Client: The target is the bacterial small ribosomal subunit protein bS6: MRHYEIVFMVHPDQSGQVPAMIERYRSIIEGAAGRIHRLEDWGRRQLAYPIAKLHKAHYVLMNIECDQATLEELESGFRFNDAVLRSLTIRRDEAVTEPSALARSGSDAEADRAPADEGSVEAAGAEPGSEAEAEA

The starting nanobody is: EVQLVESGGGLVQPGGSLRLSCVGSGRNFINYLAGWYRQAPGQEPEFLARINLLGRTTYADSVKGRFTISRDLAKSTVYLQMDYLKPEDTAVYYCNAYDNDDGSWAWGQGTQVTVSS

Co-folded model of the target and the binder:
């Protein structure tokens, strides 16, 4: 058994198939004595660069533990499924269970960056003794 | 409806050999992932061997070098050749196979293997 990280990208018009695809891959992995340590459905996302003239794709992330026979079965399934635009498999040294950072990759990001507006460059006479401390 | 049937189990002396067979019905779904497991009484099921759609095999360390999985697609059959059998190999042996049409796994009913003098 080895650890793998897989990202696969589904044609946006086929997003409705993704739940069934996930369950099929889960069935393959777990029925072959493997484990899924992390599975994240990232949904449809804007691509930073068009793929086959598509500007969006549906992303799914999996961190799994399986043998090579099972991995090859999964990868063959990706190749046989016309809805899968691309896949990437990376071997990992250990299970990855912590949630991923949803990285901004040329898609519209949820801009939830709290404004860190206390740039605090205004140390100008800011009263240190007051309860309002100037933050840098 | 997919069915798997194991056969070839029985009583064998230590050091002996057995060949188990697992026959799939209907569509030759044994063309995909197929494997062998065993379960002794009071134990969790133990993975033994797997073969994938490309013919790659994987073995548990406990049986590597003694057991060989193979298949014959024309007969819709998966085999487990078991050599140098030990009393510790006594268990019910099960096959399973992934049904690519249904997206599910099929299991056989099991065949008993008993290794004793």

Consultant: Every structure and binding effect we discuss is predicted by computation rather than measured.

Client: Numbering each chain sequentially, what does Arg56→Lys/Tyr98→Arg/Asn100→Asp do to the nanobody?

Consultant: Arg56 salt-bridges to target Glu72 and rests on Gln68. Binder Tyr98 and Asn100 hydrogen-bond to target Arg24, with Tyr98 also against Ile28. The mutant scores far below the starting design, our baseline. No reliable pose emerges, and no single edit can be blamed.

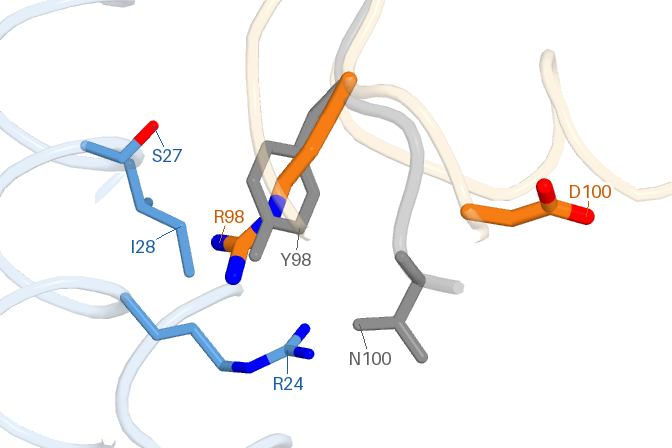
Tyr98→Arg/Asn100→Asp overlaid on the baseline pose by target Arg24, Ser27 and Ile28, with old side chains gray, new ones orange and target residues blue. Dashes in these pictures mark polar contacts in a single prediction; the text follows the consensus of the predictions, so the two can differ.

Client: What about Leu53→Val/Arg56→Ser/Tyr98→Leu/Gly103→Lys?

Consultant: Besides Arg56 and Tyr98, this replaces Leu53, which lies against target Glu73 and Ser76, and Gly103, whose backbone bonds to target Ser27. Computed binding goes down sharply. The placement is uncertain, so the new contacts are unknown.

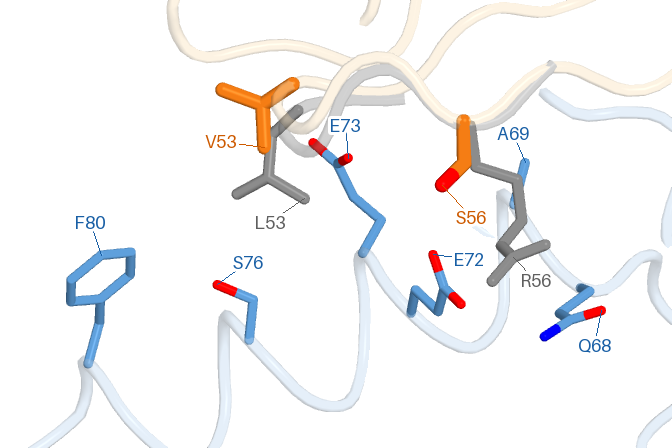
Leu53→Val/Arg56→Ser overlaid on the baseline pose near target Glu72, Glu73 and Ser76.

Client: And Arg56→Ser alone?

Consultant: This isolates the arginine that meets target Gln68 and Glu72. Predicted binding is greatly reduced, with no dependable pose. Serine probably lacks the reach to cover Glu72, and it cannot offset that charge. This edit could account for the previous result.

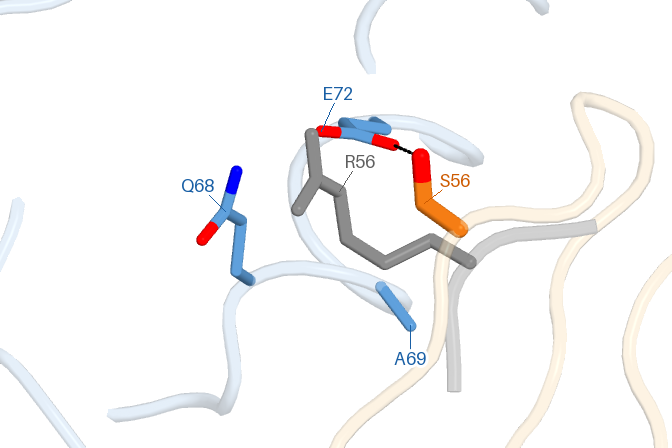
Arg56→Ser beside target Gln68, Ala69 and Glu72.

Client: How does Leu53→Ser/Tyr98→Arg/Asn100→Tyr fare?

Consultant: Leu53 touches target Glu73 and Ser76, while the other two hold target Arg24. The predicted effect is positive, making this the baseline. Ser53 keeps the backbone bond to Glu73 and adds a side-chain one; a hydroxyl plausibly suits that carboxylate better than leucine does. Arg98 lies against target Ile28, and Tyr100 has no stable partner. Framework residues Tyr37 and Phe47 join in, at target Ala33 and Asp67. The credit is shared, but the Arg24 bonds appear dispensable.

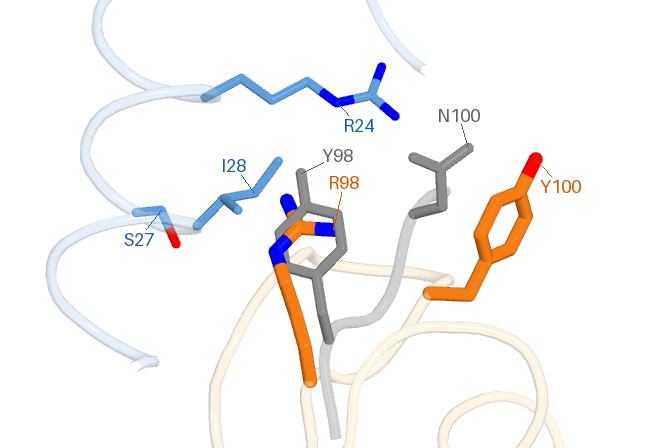
Tyr98→Arg/Asn100→Tyr near target Arg24, Ser27 and Ile28.

Client: What happens with Tyr32→Trp/Leu33→Arg/Arg56→Gly/Asn96→Ser?

Consultant: Tyr32 grazes target Glu73 and Leu33 presses on it. Arg56 pairs with target Glu72, and Asn96 bonds to the backbone of target Gly31. The mutant scores well below the baseline and has no convincing pose. Removing the side chain at 56 is one suspect.

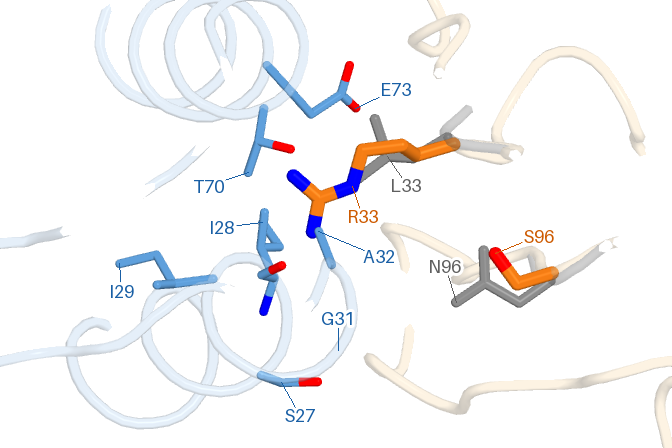
Leu33→Arg/Asn96→Ser overlaid on the baseline pose near target Gly31, Thr70 and Glu73.

Client: And Tyr32→Asn/Leu54→Ser/Thr57→Asn?

Consultant: Leu54 rests on target Glu72, while Tyr32 and Thr57 only brush target Glu73 and Ala69. Predicted binding is essentially unchanged, so the baseline stays. None of the replacements keeps a lasting contact, suggesting the old ones contribute little.

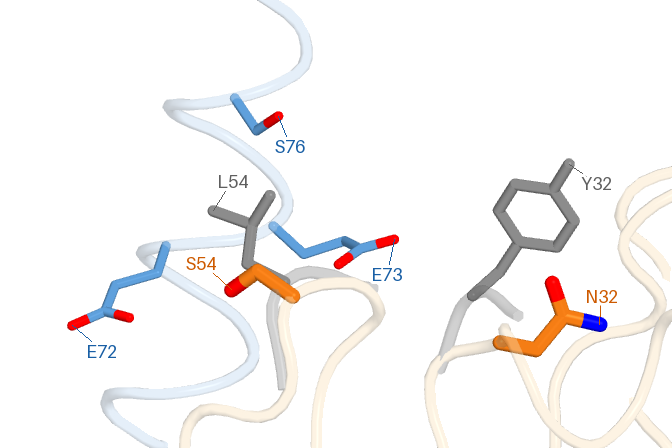
Leu54→Ser/Tyr32→Asn near target Glu72, Glu73 and Ser76.

Client: What does Thr58→Ser do?

Consultant: Thr58 sits against target Asp67. The edit is predicted to strengthen binding and is carried forward. Ser58 retains that contact and hydrogen-bonds to both Asp67 and the backbone of target Ala69. Losing the methyl group probably lets the hydroxyl settle into a better position.

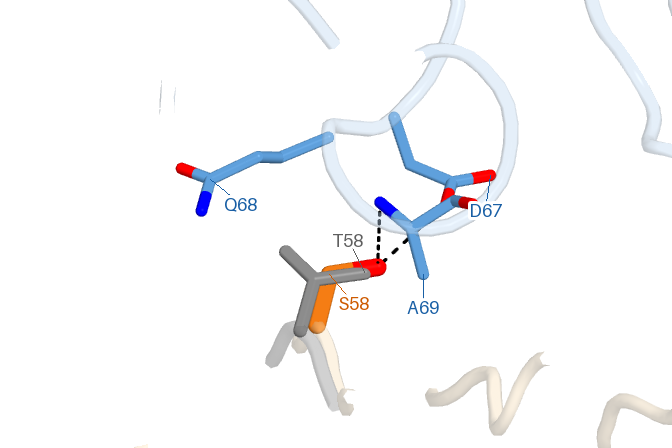
Thr58→Ser beside target Asp67, Gln68 and Ala69.

Client: How about Tyr32→Ser/Asn52→Ile/Leu54→Ile?

Consultant: Asn52 bonds to the backbone of target Ala69; the other two now only skim the same helix. Computed binding goes down steeply, without a trustworthy pose. Since 32 and 54 have tolerated changes, I suspect Ile52, whose side chain cannot hydrogen-bond.

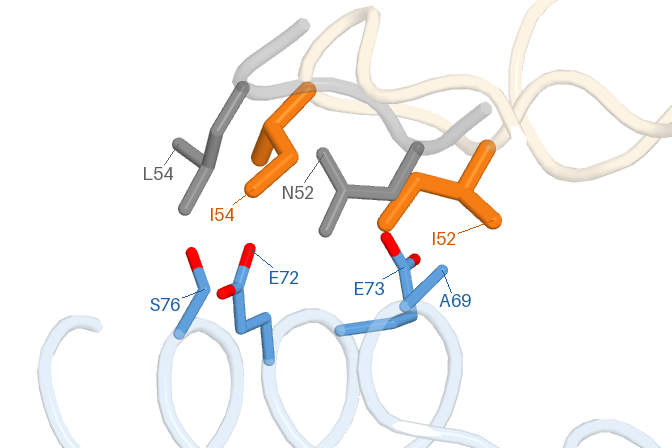
Asn52→Ile/Leu54→Ile near target Ala69, Glu72 and Glu73.

Client: And Ser53→Asp/Leu54→Asp/Ser58→Asn/Gly103→Ala?

Consultant: Ser53 bonds to target Glu73, Ser58 to Asp67 and Ala69, and Gly103 to Ser27, while Leu54 makes glancing contacts. The predicted effect is strongly negative, and no pose is well defined. Two aspartates facing target Glu72 and Glu73 would likely be repelled, though the other edits may contribute.

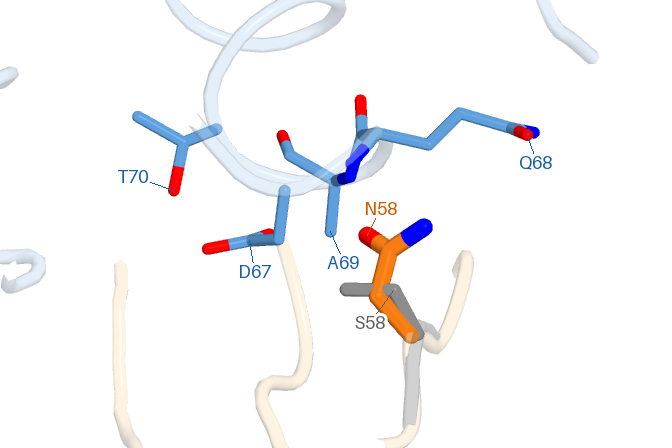
Ser58→Asn overlaid on the baseline pose near target Asp67 and Ala69.

Client: What comes of Phe29→Leu/Tyr32→Leu/Leu54→Arg/Arg98→Tyr?

Consultant: Phe29 has no regular partner, Tyr32 and Leu54 are marginal, and Arg98 leans on target Ile28. The mutant scores about level with the baseline and is not adopted. Tyr98 covers target Ser27 and Ile28, so either long side chain seems to serve. Arg54 only grazes target Glu72.

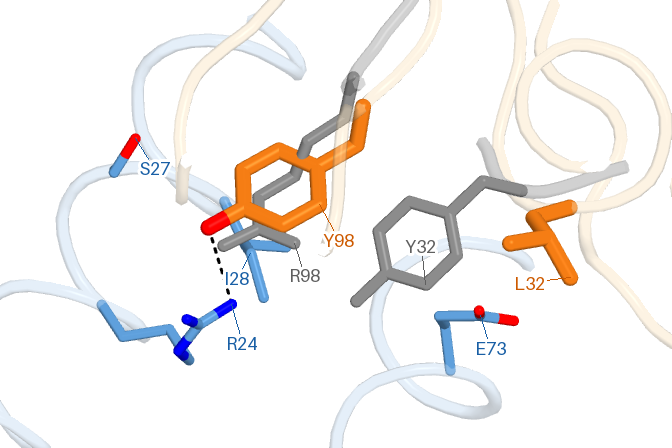
Arg98→Tyr/Tyr32→Leu near target Ser27, Ile28 and Glu73.

Client: What about Ile30→Asn/Leu54→Arg/Arg56→Leu/Ser104→Arg?

Consultant: Arg56 lies on target Glu72, which Leu54 only brushes; Ile30 and Ser104 make no consistent contact. Predicted binding is improved, and all four edits enter the baseline. Arg54 now salt-bridges to Glu72, despite target Arg79 nearby, and Leu56 keeps the packing. Asn30 and Arg104 find no partner, and binder Gly103 loses its bond. Perhaps Arg54 pairs better without a competing arginine at 56, but no mutant isolates this.

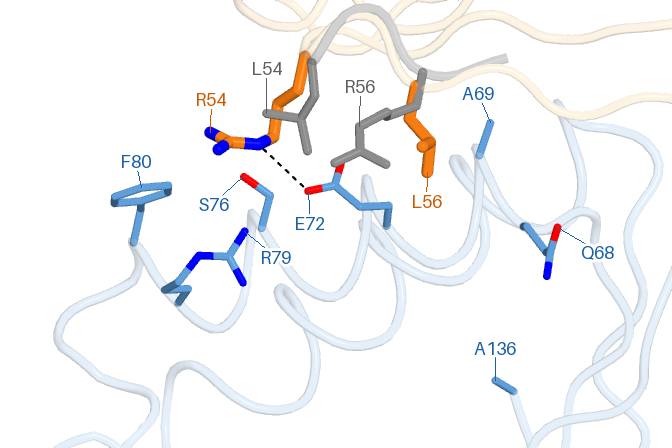
Leu54→Arg/Arg56→Leu near target Glu72, Ser76 and Arg79.

Client: And Leu56→Asn?

Consultant: Leu56 sits against target Glu72. This edit is predicted to weaken binding greatly, leaving the pose unresolved. Arg54 is still present, so position 56 seems to matter for its packing, which arginine and leucine can both supply.

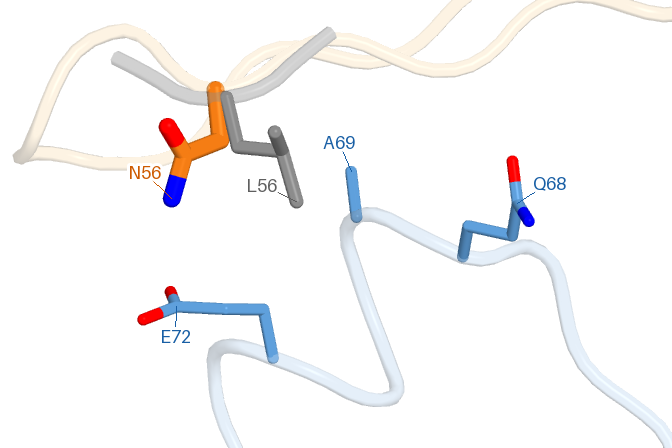
Leu56→Asn overlaid on the baseline pose near target Gln68, Ala69 and Glu72.

Client: What is the effect of Asn28→Ser/Tyr32→Leu/Asp102→Ala?

Consultant: Of these, only Tyr32 touches the target, lightly, at Glu73. Computed binding goes up, and this becomes the baseline. The new residues make no stable contacts, but binder Tyr37, Arg98 and Tyr100 gain hydrogen bonds to target Gly31, Ser27 and Glu73, respectively, while Trp105 loses one to Ser27. The loops may settle differently; direct contacts at the edited positions don't explain it.

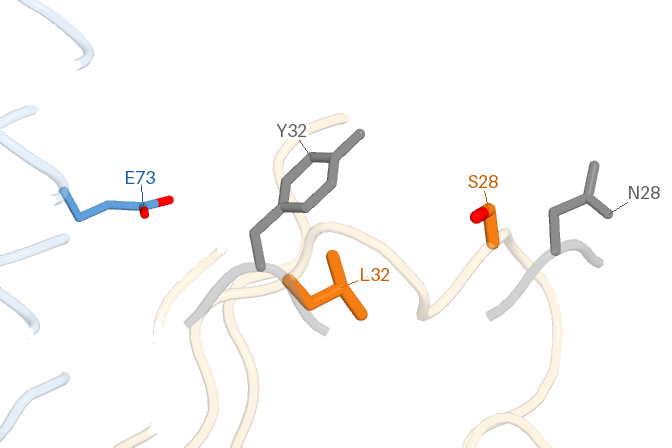
Tyr32→Leu/Asn28→Ser with target Glu73.

Client: How does Ser53→Thr/Leu56→Ser/Arg98→Tyr compare?

Consultant: Ser53 bonds to target Glu73, Leu56 covers Ala69 and Glu72, and Arg98 meets Ser27 and Ile28. The mutant scores below the baseline. Thr53 keeps its bonds, and Tyr98 lies against the same pair without the hydrogen bond. Ser56 bonds to Glu72 instead of packing, and binder Arg54 loses its salt bridge. Thinner coverage of Glu72 is a plausible cause.

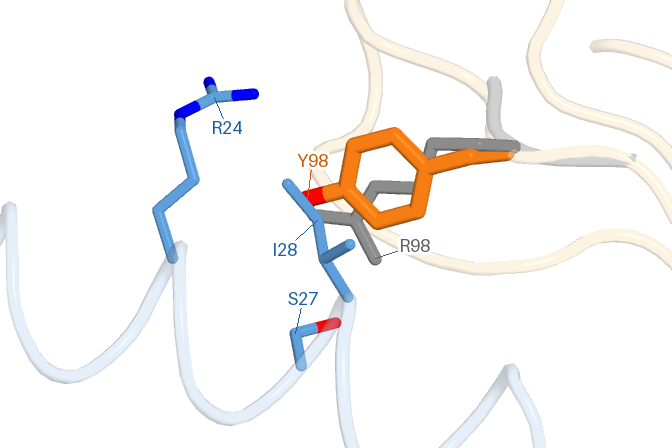
Arg98→Tyr near target Arg24, Ser27 and Ile28.

Client: And Arg50→Ser/Arg54→Pro/Ser58→Arg?

Consultant: Arg50 salt-bridges to target Asp67 and bonds to Ala32 and Thr70. Arg54 pairs with target Glu72, and Ser58 bonds to Asp67 and Ala69. Predicted binding is heavily reduced, with no credible pose. Both salt bridges are removed, and arginine may be too bulky at 58.

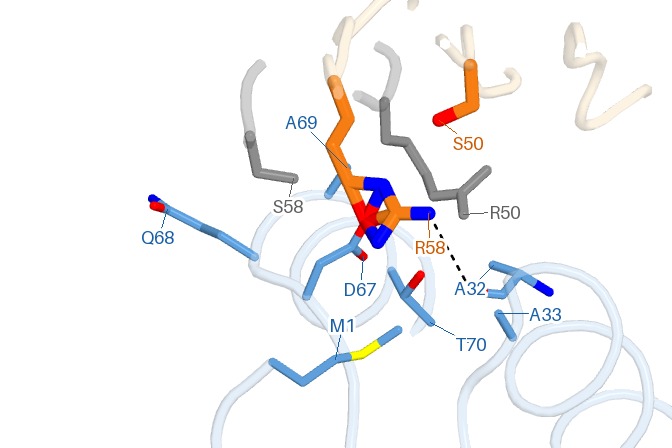
Ser58→Arg/Arg50→Ser near target Ala32, Asp67 and Thr70.

Client: What of Leu33→Ile/Arg54→Gly/Trp105→Phe?

Consultant: Leu33 contacts target Glu73, and Arg54 pairs with Glu72. Trp105 spans target Ile28, Gly31 and Ala32 and bonds to the Ser27 backbone. The mutant scores far below the baseline, its placement uncertain. Phenylalanine is smaller and lacks the indole NH, though either other edit could matter too.

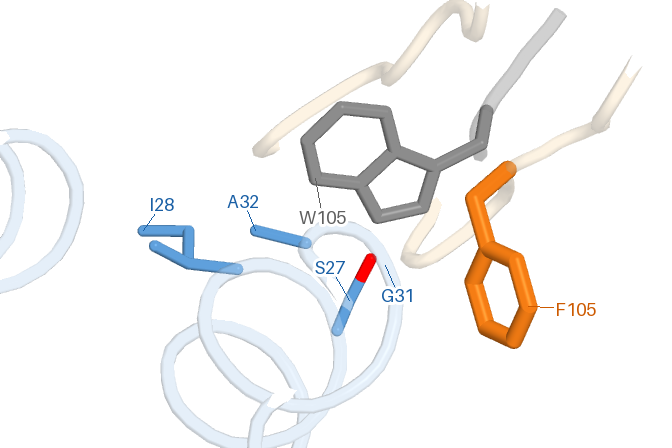
Trp105→Phe beside target Ser27, Ile28, Gly31 and Ala32.

Client: And Arg98→Asp?

Consultant: Arg98 bonds to target Ser27 and rests on Ile28. Computed binding goes down markedly, and no reliable pose remains. A short, charged aspartate probably cannot cover that hydrophobic isoleucine as arginine or tyrosine does.

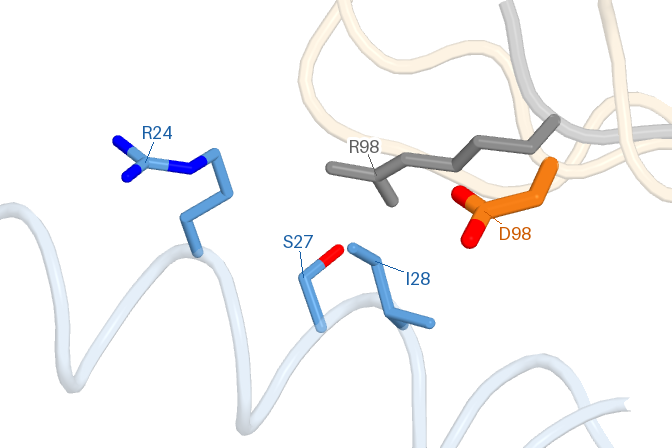
Arg98→Asp overlaid on the baseline pose near target Arg24, Ser27 and Ile28.

Client: Which design comes out best overall?

Consultant: The baseline reached with Asn28→Ser/Tyr32→Leu/Asp102→Ala, which scores far above the start and has a confidently predicted interface: EVQLVESGGGLVQPGGSLRLSCVGSGRSFNNLLAGWYRQAPGQEPEFLARINSRGLTSYADSVKGRFTISRDLAKSTVYLQMDYLKPEDTAVYYCNARDYDAGRWAWGQGTQVTVSS

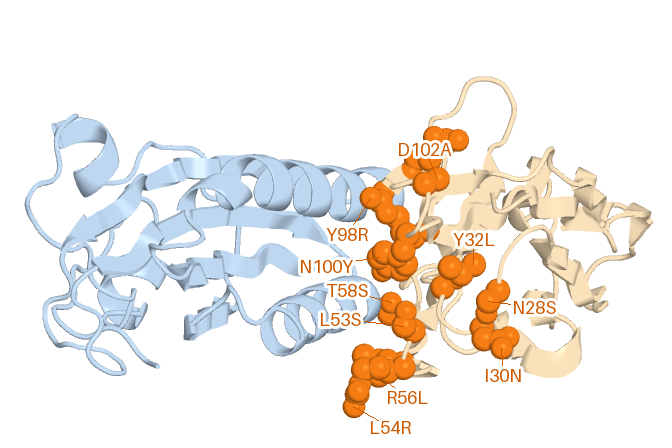
The final complex, with the target pale blue, the binder pale orange and side chains that differ from the start as orange spheres.

Client: What does this target want from a binder?

Consultant: The predictions favor gripping two patches. On the acidic one, target Asp67, Glu72 and Glu73, they favor arginines at binder 50 and 54, small hydroxyl side chains at 53 and 58, a hydrogen-bonding asparagine at 52, and leucines for packing at 33 and 56. On the other, target Ser27 to Ala32, they favor Trp105 and a long side chain at 98, supported by backbone-directed bonds from binder Tyr37 and Asn96.

The single edits give the firmest guidance: serine over threonine at 58, no short polar residue at 56, and no aspartate at 98. Combined edits also argue, less surely, against acids at 53 and 54 and against disturbing Arg50, Asn52 or Trp105.